# Side-chain substitutions in a minibinder against a DUF3471 protein

The target was a DUF3471 domain-containing protein from Rhodocytophaga, and the sequence used may represent a single domain of it.

Target sequence: MYFPFILILLLTSSFTTSTPTNSFSGLHFFNVADVKEYEGIYSFQEDSPVRKYTITSKDNDLYGEADSYGANKLVKQAEADTFVSTSTYGSTIIFTRDGSTKKVTGLRLIIQGNTLQASRDK

Starting minibinder, 72 residues: NEEEDEEELEELLEILRKFLPDVRERLSKRIEKVKESGSEEDVKALILMITFSILIFLDIMKKIAEAAEKIQ

Folding the sequences together gives this model.
Amino acid sequence: MYFPFILILLLTSSFTTSTPTNSFSGLHFFNVADVKEYEGIYSFQEDSPVRKYTITSKDNDLYGEADSYGANKLVKQAEADTFVSTSTYGSTIIFTRDGSTKKVTGLRLIIQGNTLQASRDK
Amino acid sequence: NEEEDEEELEELLEILRKFLPDVRERLSKRIEKVKESGSEEDVKALILMITFSILIFLDIMKKIAEAAEKIQ
Repeated sequence: MYFPFILILLLTSSFTTSTPTNSFSGLHFFNVADVKEYEGIYSFQEDSPVRKYTITSKDNDLYGEADSYGANKLVKQAEADTFVSTSTYGSTIIFTRDGSTKKVTGLRLIIQGNTLQASRDK
Repeated sequence: NEEEDEEELEELLEILRKFLPDVRERLSKRIEKVKESGSEEDVKALILMITFSILIFLDIMKKIAEAAEKIQ
């Protein structure tokens, strides 16, 4: 007799896993200080195909440059700390933060399903 | 204006000029590692380096083409 109750609980748990009805899904309001927190040089491991990634800002927009081969504008996504590069090949940039200080400490660079992790210099 | 567009093209050509010898050097080092080790891991790393080099090269070339169109 327990199987029906377990199935019902799992189904009700599925119904209570939220769609976030929170209206914060679109944090379209940014200020210059928010964008500036990402600025910096991020270094990959020595054997990585990309050695560094440089983040700059201009007029509340972010730009990312792999090594020294040209900057591309980064377009903010709905997910926190997540951007997509306007490069021809495209890429996703997800900034990482320290869990206690909330400071940006690194980024993940995702290109064609390959993930490279970089640590912020300073 | 036309001076700014020409400066952009020259900057991109300088990026390409630096990119090509950098890629050649890095690929040569990866090829030597493959020759020495023969390992699957070093072959995979070489292929990944080639892939990223191609993607970055195409991005540079597209920007050059776009800058050249502006000069007309």

The site on the target consisted mostly of loops. One carried D47, P49, V50 and R51, another D67 and Y69, and a third S87, T88 and Y89. The site also included Q112 and the strand residues A66, N72, I111 and N114.

The binder met this surface with two helices. Helix 1 faced the target's D47 to R51 stretch, D67 and Y69, while helix 2 ran from target P49 toward T88 and N72. All structures and outcomes described here were computed from models of the complex, and none was measured. Each step modified the best design so far, called the reference, and was compared with it.

## Step 1: I54T

Replacing I54 in helix 2 with threonine left the modelled interaction essentially unchanged. Neither side chain made a lasting contact with the target, which probably explains why the added polarity mattered little. The starting design remained the reference.

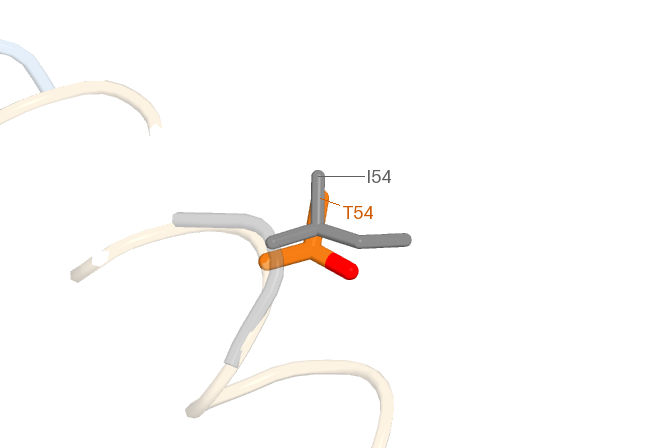
The I54T site, with no target residue near enough to draw; close-ups show the old side chain in gray, the new one in orange and target residues in blue. These views use one predicted model apiece and draw its polar contacts as dashes; the text follows the consensus of the predictions, so the two can differ.

## Step 2: I60M

The helix 2 substitution I60M was predicted to be harmless but no improvement. Isoleucine only grazed target Y69, whereas the longer, more flexible methionine rested against it. The added contact brought no evident advantage, and I60 was retained.

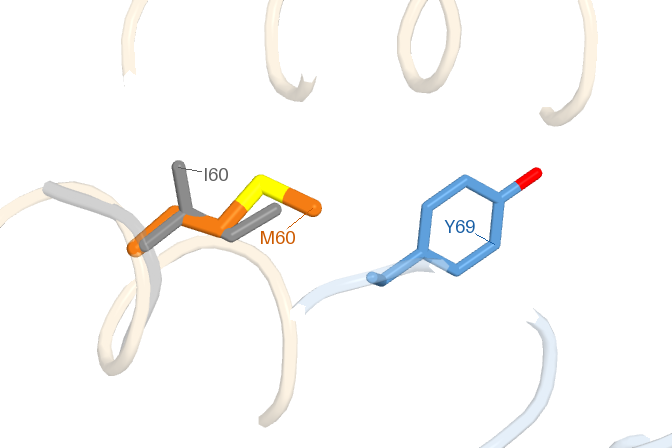
I60M beside target Y69.

## Step 3: D22R

With D22R in helix 1, predicted affinity was lower. The aspartate had formed a salt bridge with target R51, and had both hydrogen-bonded to and packed against target Y69. Arginine merely brushed target S68 and Y69. The lost interactions, together with a positive charge placed near R51, probably caused the decline, and the substitution was discarded.

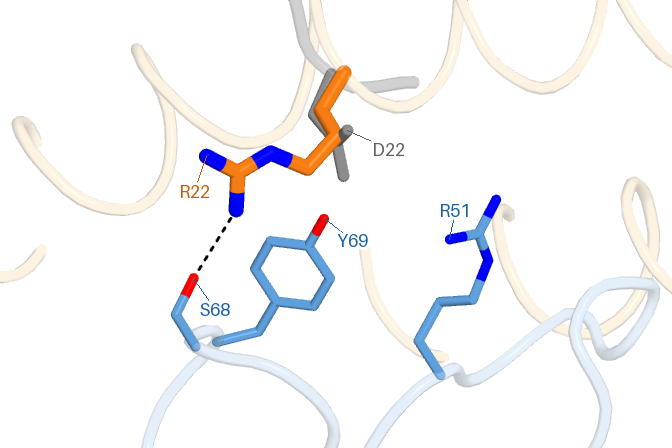
D22R with target R51, S68 and Y69.

## Step 4: F52V

The modelled interaction became stronger when F52 in helix 2 was changed to valine. Phenylalanine had touched target P49, V50, I111, N114 and L116, while the much smaller valine reached only P49.

The contacts alone did not explain the gain. One possibility is that the ring was too bulky here and kept the helix from settling comfortably, since a side chain can touch many neighbors without fitting well. This variant became the reference.

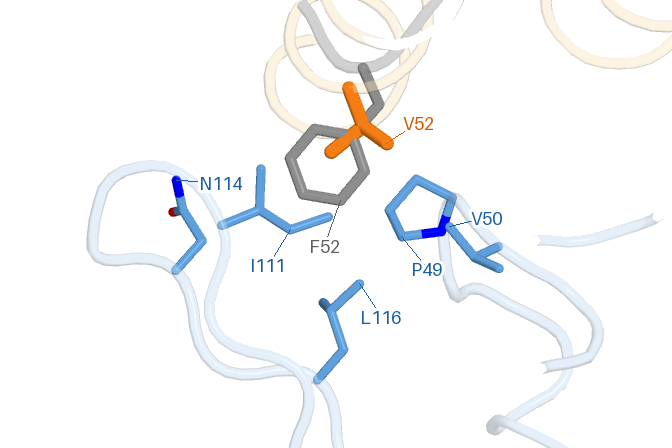
F52V with target P49, V50, I111, N114 and L116.

## Step 5: E2R

E2R, a charge reversal at the start of helix 1, was level with the reference by the score. Unlike binder position 22, this position had no steady partner on the target with either charge, so there was no salt bridge to lose across the interface. E2 was kept.

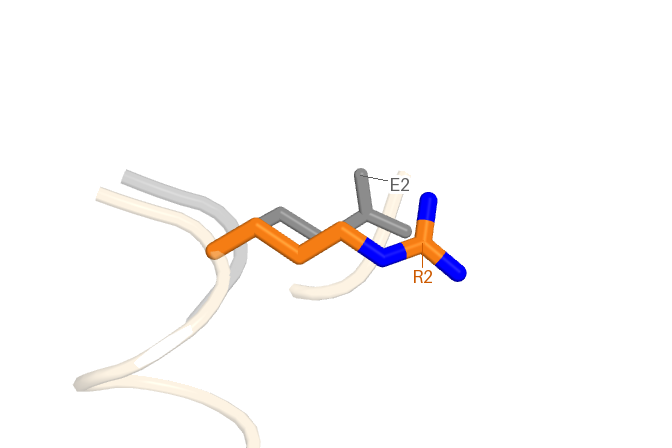
E2R, with no target residue close enough to be shown.

## Step 6: F19W

Enlarging F19 in helix 1 to tryptophan was predicted to be harmful. Both aromatic side chains lay against target Y69, so the contacts offered no clear cause. The larger indole ring may have fitted less well beside the tyrosine. The reference kept its phenylalanine.

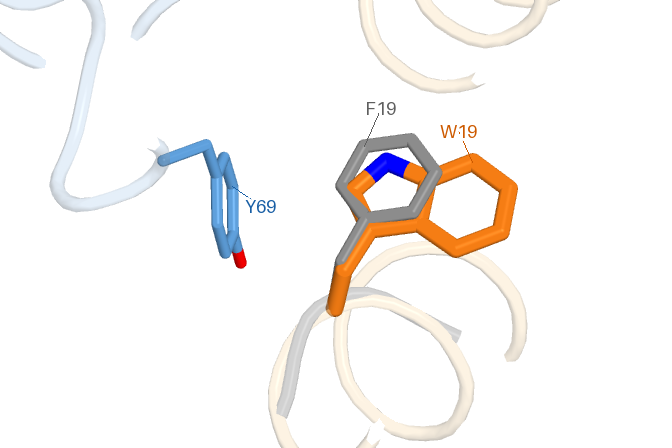
F19W next to target Y69.

## Step 7: A68I

Predicted affinity stayed about the same with A68I, near the end of helix 2. Neither alanine nor isoleucine engaged the target consistently. Elsewhere, binder L55 gained a contact with target I111, but without apparent benefit, and the substitution was not carried forward.

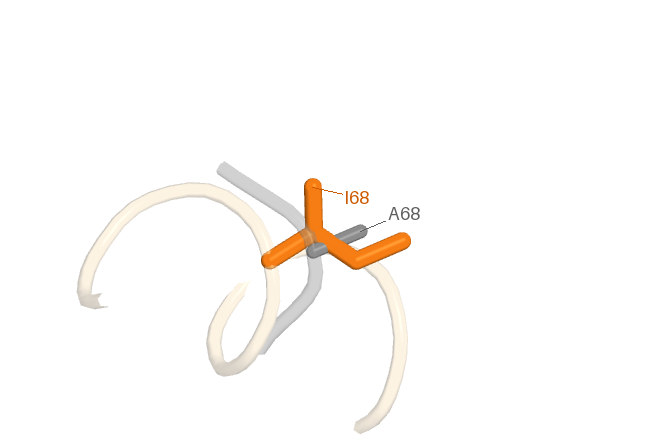
A68I, with no target residue within drawing distance.

## Step 8: I56F and A65S

The helix 2 substitutions I56F and A65S together gave a design that was superior by the score. In the reference, I56 lay against target Y69 and Y89. Phenylalanine preserved those contacts and also reached target V50, A66 and I111, an aromatic and aliphatic environment well suited to a nonpolar ring. V50 and I111 were among the residues that binder F52 had once touched.

Binder position 65 had no stable target contact before or after, and binder D22 stopped packing against target Y69, although their hydrogen bond survived. F56 was the likelier source of the gain, but neither substitution was tested alone. Both entered the new reference alongside V52.

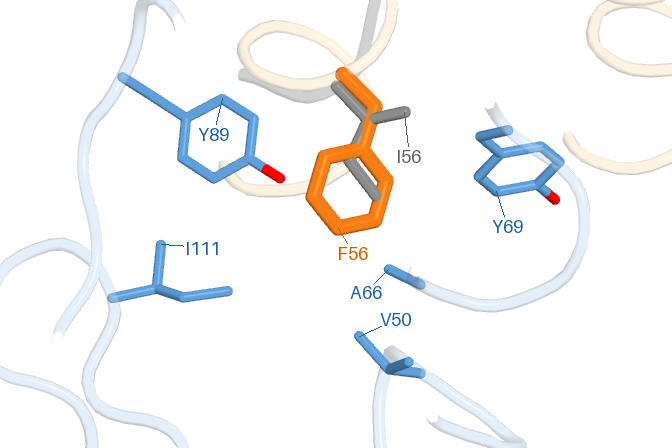
I56F among target V50, A66, Y69, Y89 and I111.

## Step 9: R26E and D59R

Combining R26E in helix 1 with D59R in helix 2 made the modelled interaction far weaker. The variant could not be placed reliably on the target, so only the original contacts could be interpreted.

Binder R26 had formed a salt bridge with target D67 and a hydrogen bond to the backbone of target P49, while lying against target R51 despite their like charges. Binder D59 had hydrogen-bonded to the side chain and backbone of target T88 and touched the flanking S87 and Y89. Glutamate would be expected to repel D67, and arginine cannot replace aspartate as a hydrogen-bond acceptor. Either reversal, or both, could have been responsible, and neither was kept.

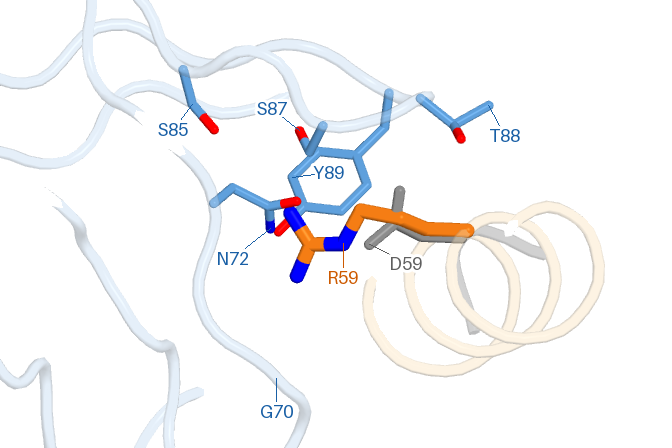
D59R, with the variant superimposed on the earlier design's pose, near target G70, N72, S85, S87, T88 and Y89.

## Step 10: I71L

The conservative substitution I71L was predicted to be neutral. At this far end of helix 2, neither isomer made a persistent contact with the target, and the reference stayed as it was.

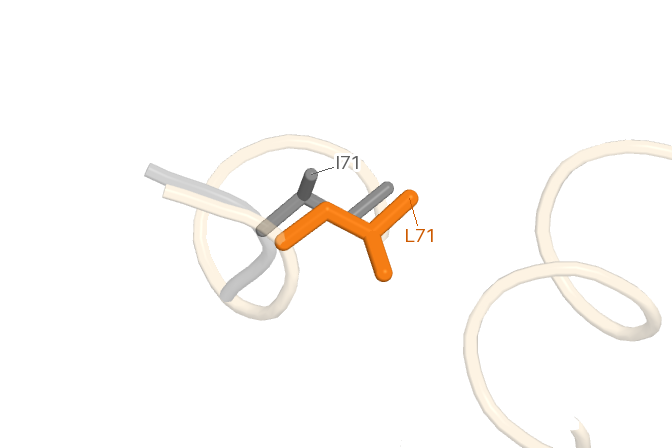
I71L, with no target residue near enough to appear.

## Step 11: R30Q and L55R

A variant carrying R30Q in helix 1 and L55R in helix 2 was inferior by the score. Binder R30 had leaned on target D47 and hydrogen-bonded to its backbone, and the shorter glutamine lost this attachment. Binder R55 kept the leucine's contacts with target Y89 and Q112 and added a hydrogen bond to Q112.

The new bond evidently did not offset the costs, which may have come from releasing D47, from placing a charge where leucine had packed, or from both. The pair was rejected.

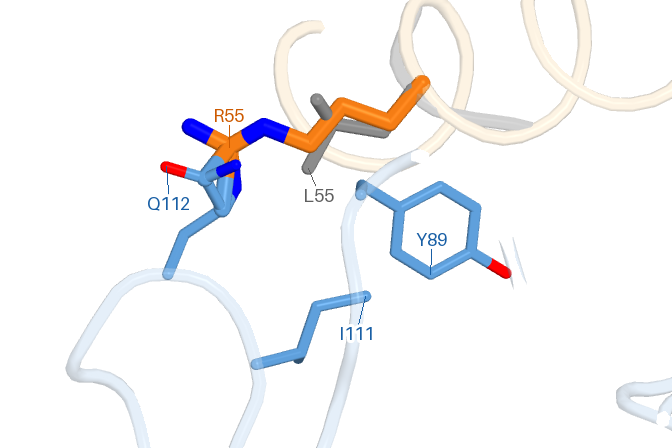
L55R with target Y89, I111 and Q112.

## Step 12: P21S

Changing P21 to serine made no appreciable difference to predicted affinity. Proline often distorts a helix, but its removal from helix 1 brought no evident benefit, and neither residue held a contact with the target. P21 remained in place.

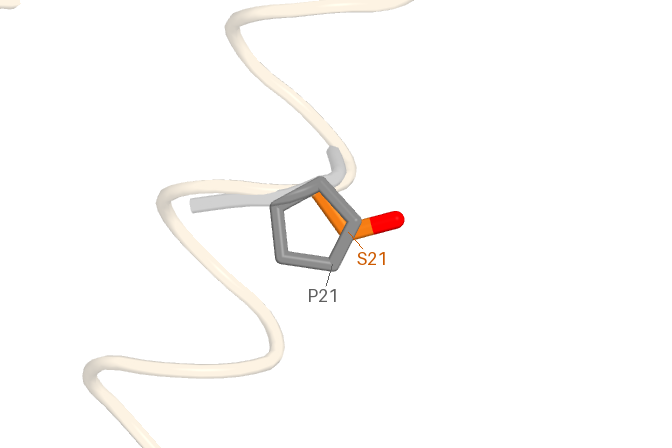
P21S, with no target residue close enough to draw.

## Step 13: D22E

D22E, which lengthened an acidic side chain in helix 1, was predicted to be harmless. Glutamate maintained the hydrogen bond to target Y69 but lost the salt bridge with target R51. Set beside D22R, this suggested that the hydrogen bond or the negative charge mattered more than that particular ion pair. With no gain, the reference retained D22.

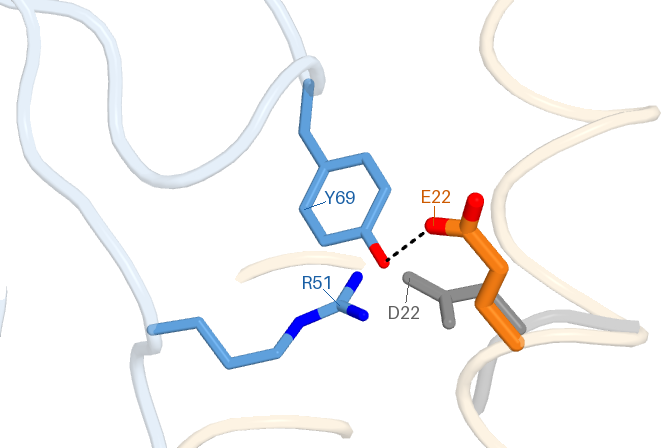
D22E with target R51 and Y69.

## Step 14: I15P and F56Y

Predicted affinity was much lower after I15P in helix 1 and F56Y in helix 2 were introduced together. Binder P15 still touched target Y69, as isoleucine had, but proline lacks a backbone amide hydrogen and may have disturbed the helix.

Binder Y56 stayed against target A66, Y69 and Y89 and gained packing and a hydrogen bond with target D67, while losing target V50 and I111. Its hydroxyl may have drawn the ring away from these nonpolar partners. Elsewhere, binder I60 came to rest on target Y69, and binder D22 lost its salt bridge with target R51. The damage could not be assigned to either substitution alone, and both were dropped.

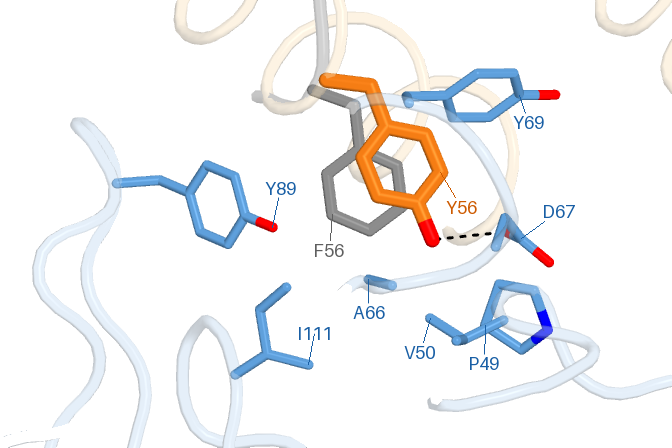
F56Y among target P49, V50, A66, D67, Y69, Y89 and I111.

## Step 15: R30N and D59T

R30N in helix 1, paired with D59T in helix 2, was predicted to be very harmful. Asparagine lost the arginine's hold on target D47, as glutamine had. Threonine still touched target Y89, but gave up the aspartate's contact with target S87 and its hydrogen bonds to target T88, probably because a short, neutral side chain is a poor substitute for a carboxylate. Polar attachments to separate loops thus vanished together, leaving their individual importance unresolved. The reference was unchanged.

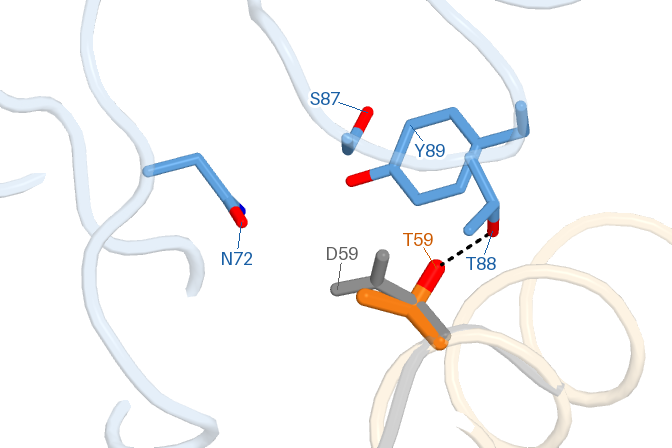
D59T with target N72, S87, T88 and Y89.

## Step 16: D22V

The modelled interaction weakened with D22V in helix 1. Valine could form neither the salt bridge with target R51 nor the hydrogen bond to target Y69, which it scarcely reached. Binder R26 also lost its hydrogen bond to the backbone of target P49, suggesting that the acid helped to organize neighboring polar contacts. D22 was again retained.

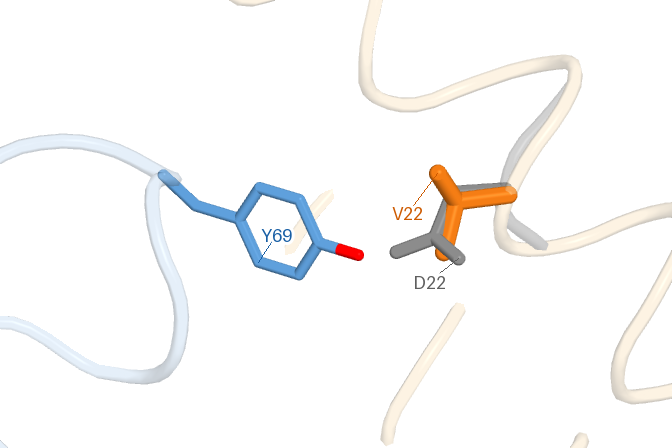
D22V near target Y69, with the old binder superimposed on the new pose.

## Step 17: F56W

Tryptophan in place of F56 in helix 2 proved inferior by the score. It kept the contacts with target V50, A66, Y69 and Y89 but lost the one with target I111. The bulkier ring probably could not sit in this hydrophobic patch as phenylalanine did, and the substitution was discarded.

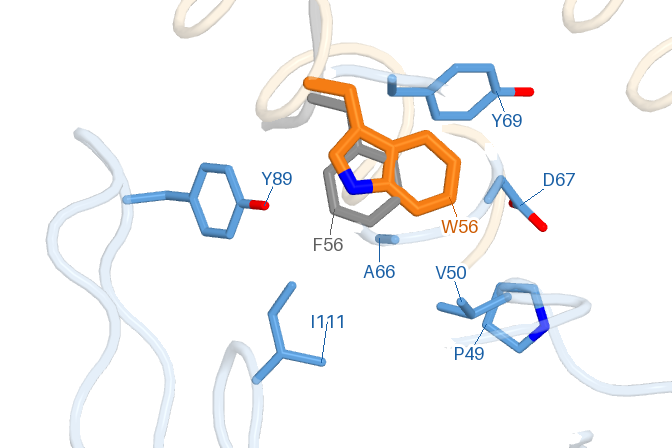
F56W among target P49, V50, A66, D67, Y69, Y89 and I111.

## Step 18: F19W

F19W, now made in the reference containing F56 and S65, again lowered predicted affinity. Either ring at this helix 1 position lay against target Y69. This time binder I60 gained a contact with Y69, while binder F56 lost its contact with target I111. The indole may have shifted the packing around the tyrosine, a reading consistent with a poorer fit in both backgrounds. F19 was kept.

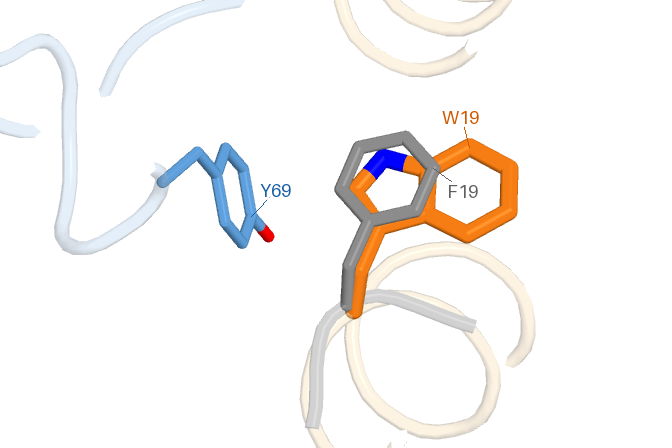
F19W beside target Y69.

## The final design

The best design overall was the one obtained in step 8, carrying F52V, I56F and A65S. It was superior to the starting design by the score, and its interface was predicted with confidence.

Final sequence: NEEEDEEELEELLEILRKFLPDVRERLSKRIEKVKESGSEEDVKALILMITVSILFFLDIMKKISEAAEKIQ

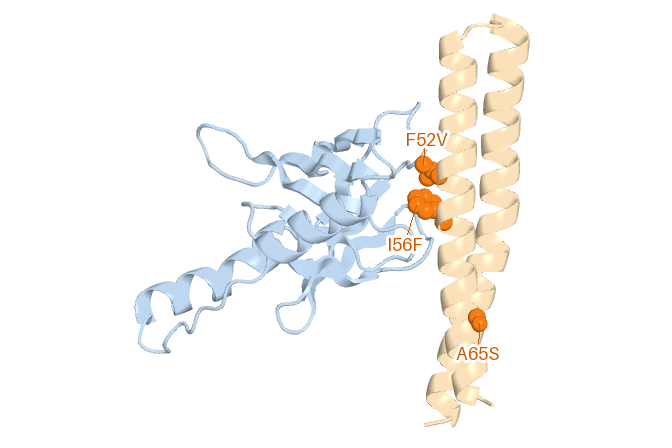
The whole final complex, with the target in pale blue, the binder in pale orange and the side chains changed by F52V, I56F and A65S as orange spheres.

## What this target wants from a binder

The predictions favored a hydrophobic center with closely matched side-chain sizes. On the binder, this meant a small valine at position 52 against target P49, phenylalanine at 19 against target Y69, and phenylalanine at 56 among target V50, A66, Y69, Y89 and I111. Binder I15, L48, M49 and L55 supplied further nonpolar packing, although none was varied alone.

Around this center, the models favored an acid at binder position 22, either aspartate or glutamate, able to hydrogen-bond to target Y69. Paired substitutions supported, less directly, keeping binder R26 for target D67 and P49, binder R30 for target D47, and binder D59 for target T88. Binder K62 and K63 also met the target, at T88 and at A71 and N72 respectively, but went untested.

Single substitutions at binder positions 2, 21, 54, 60, 68 and 71 made little difference. The predictions argued against tryptophan at 19 or 56, phenylalanine at 52, and arginine or valine at 22. They argued most strongly against combining proline at 15 with tyrosine at 56, and against replacing D59 together with either R26 or R30.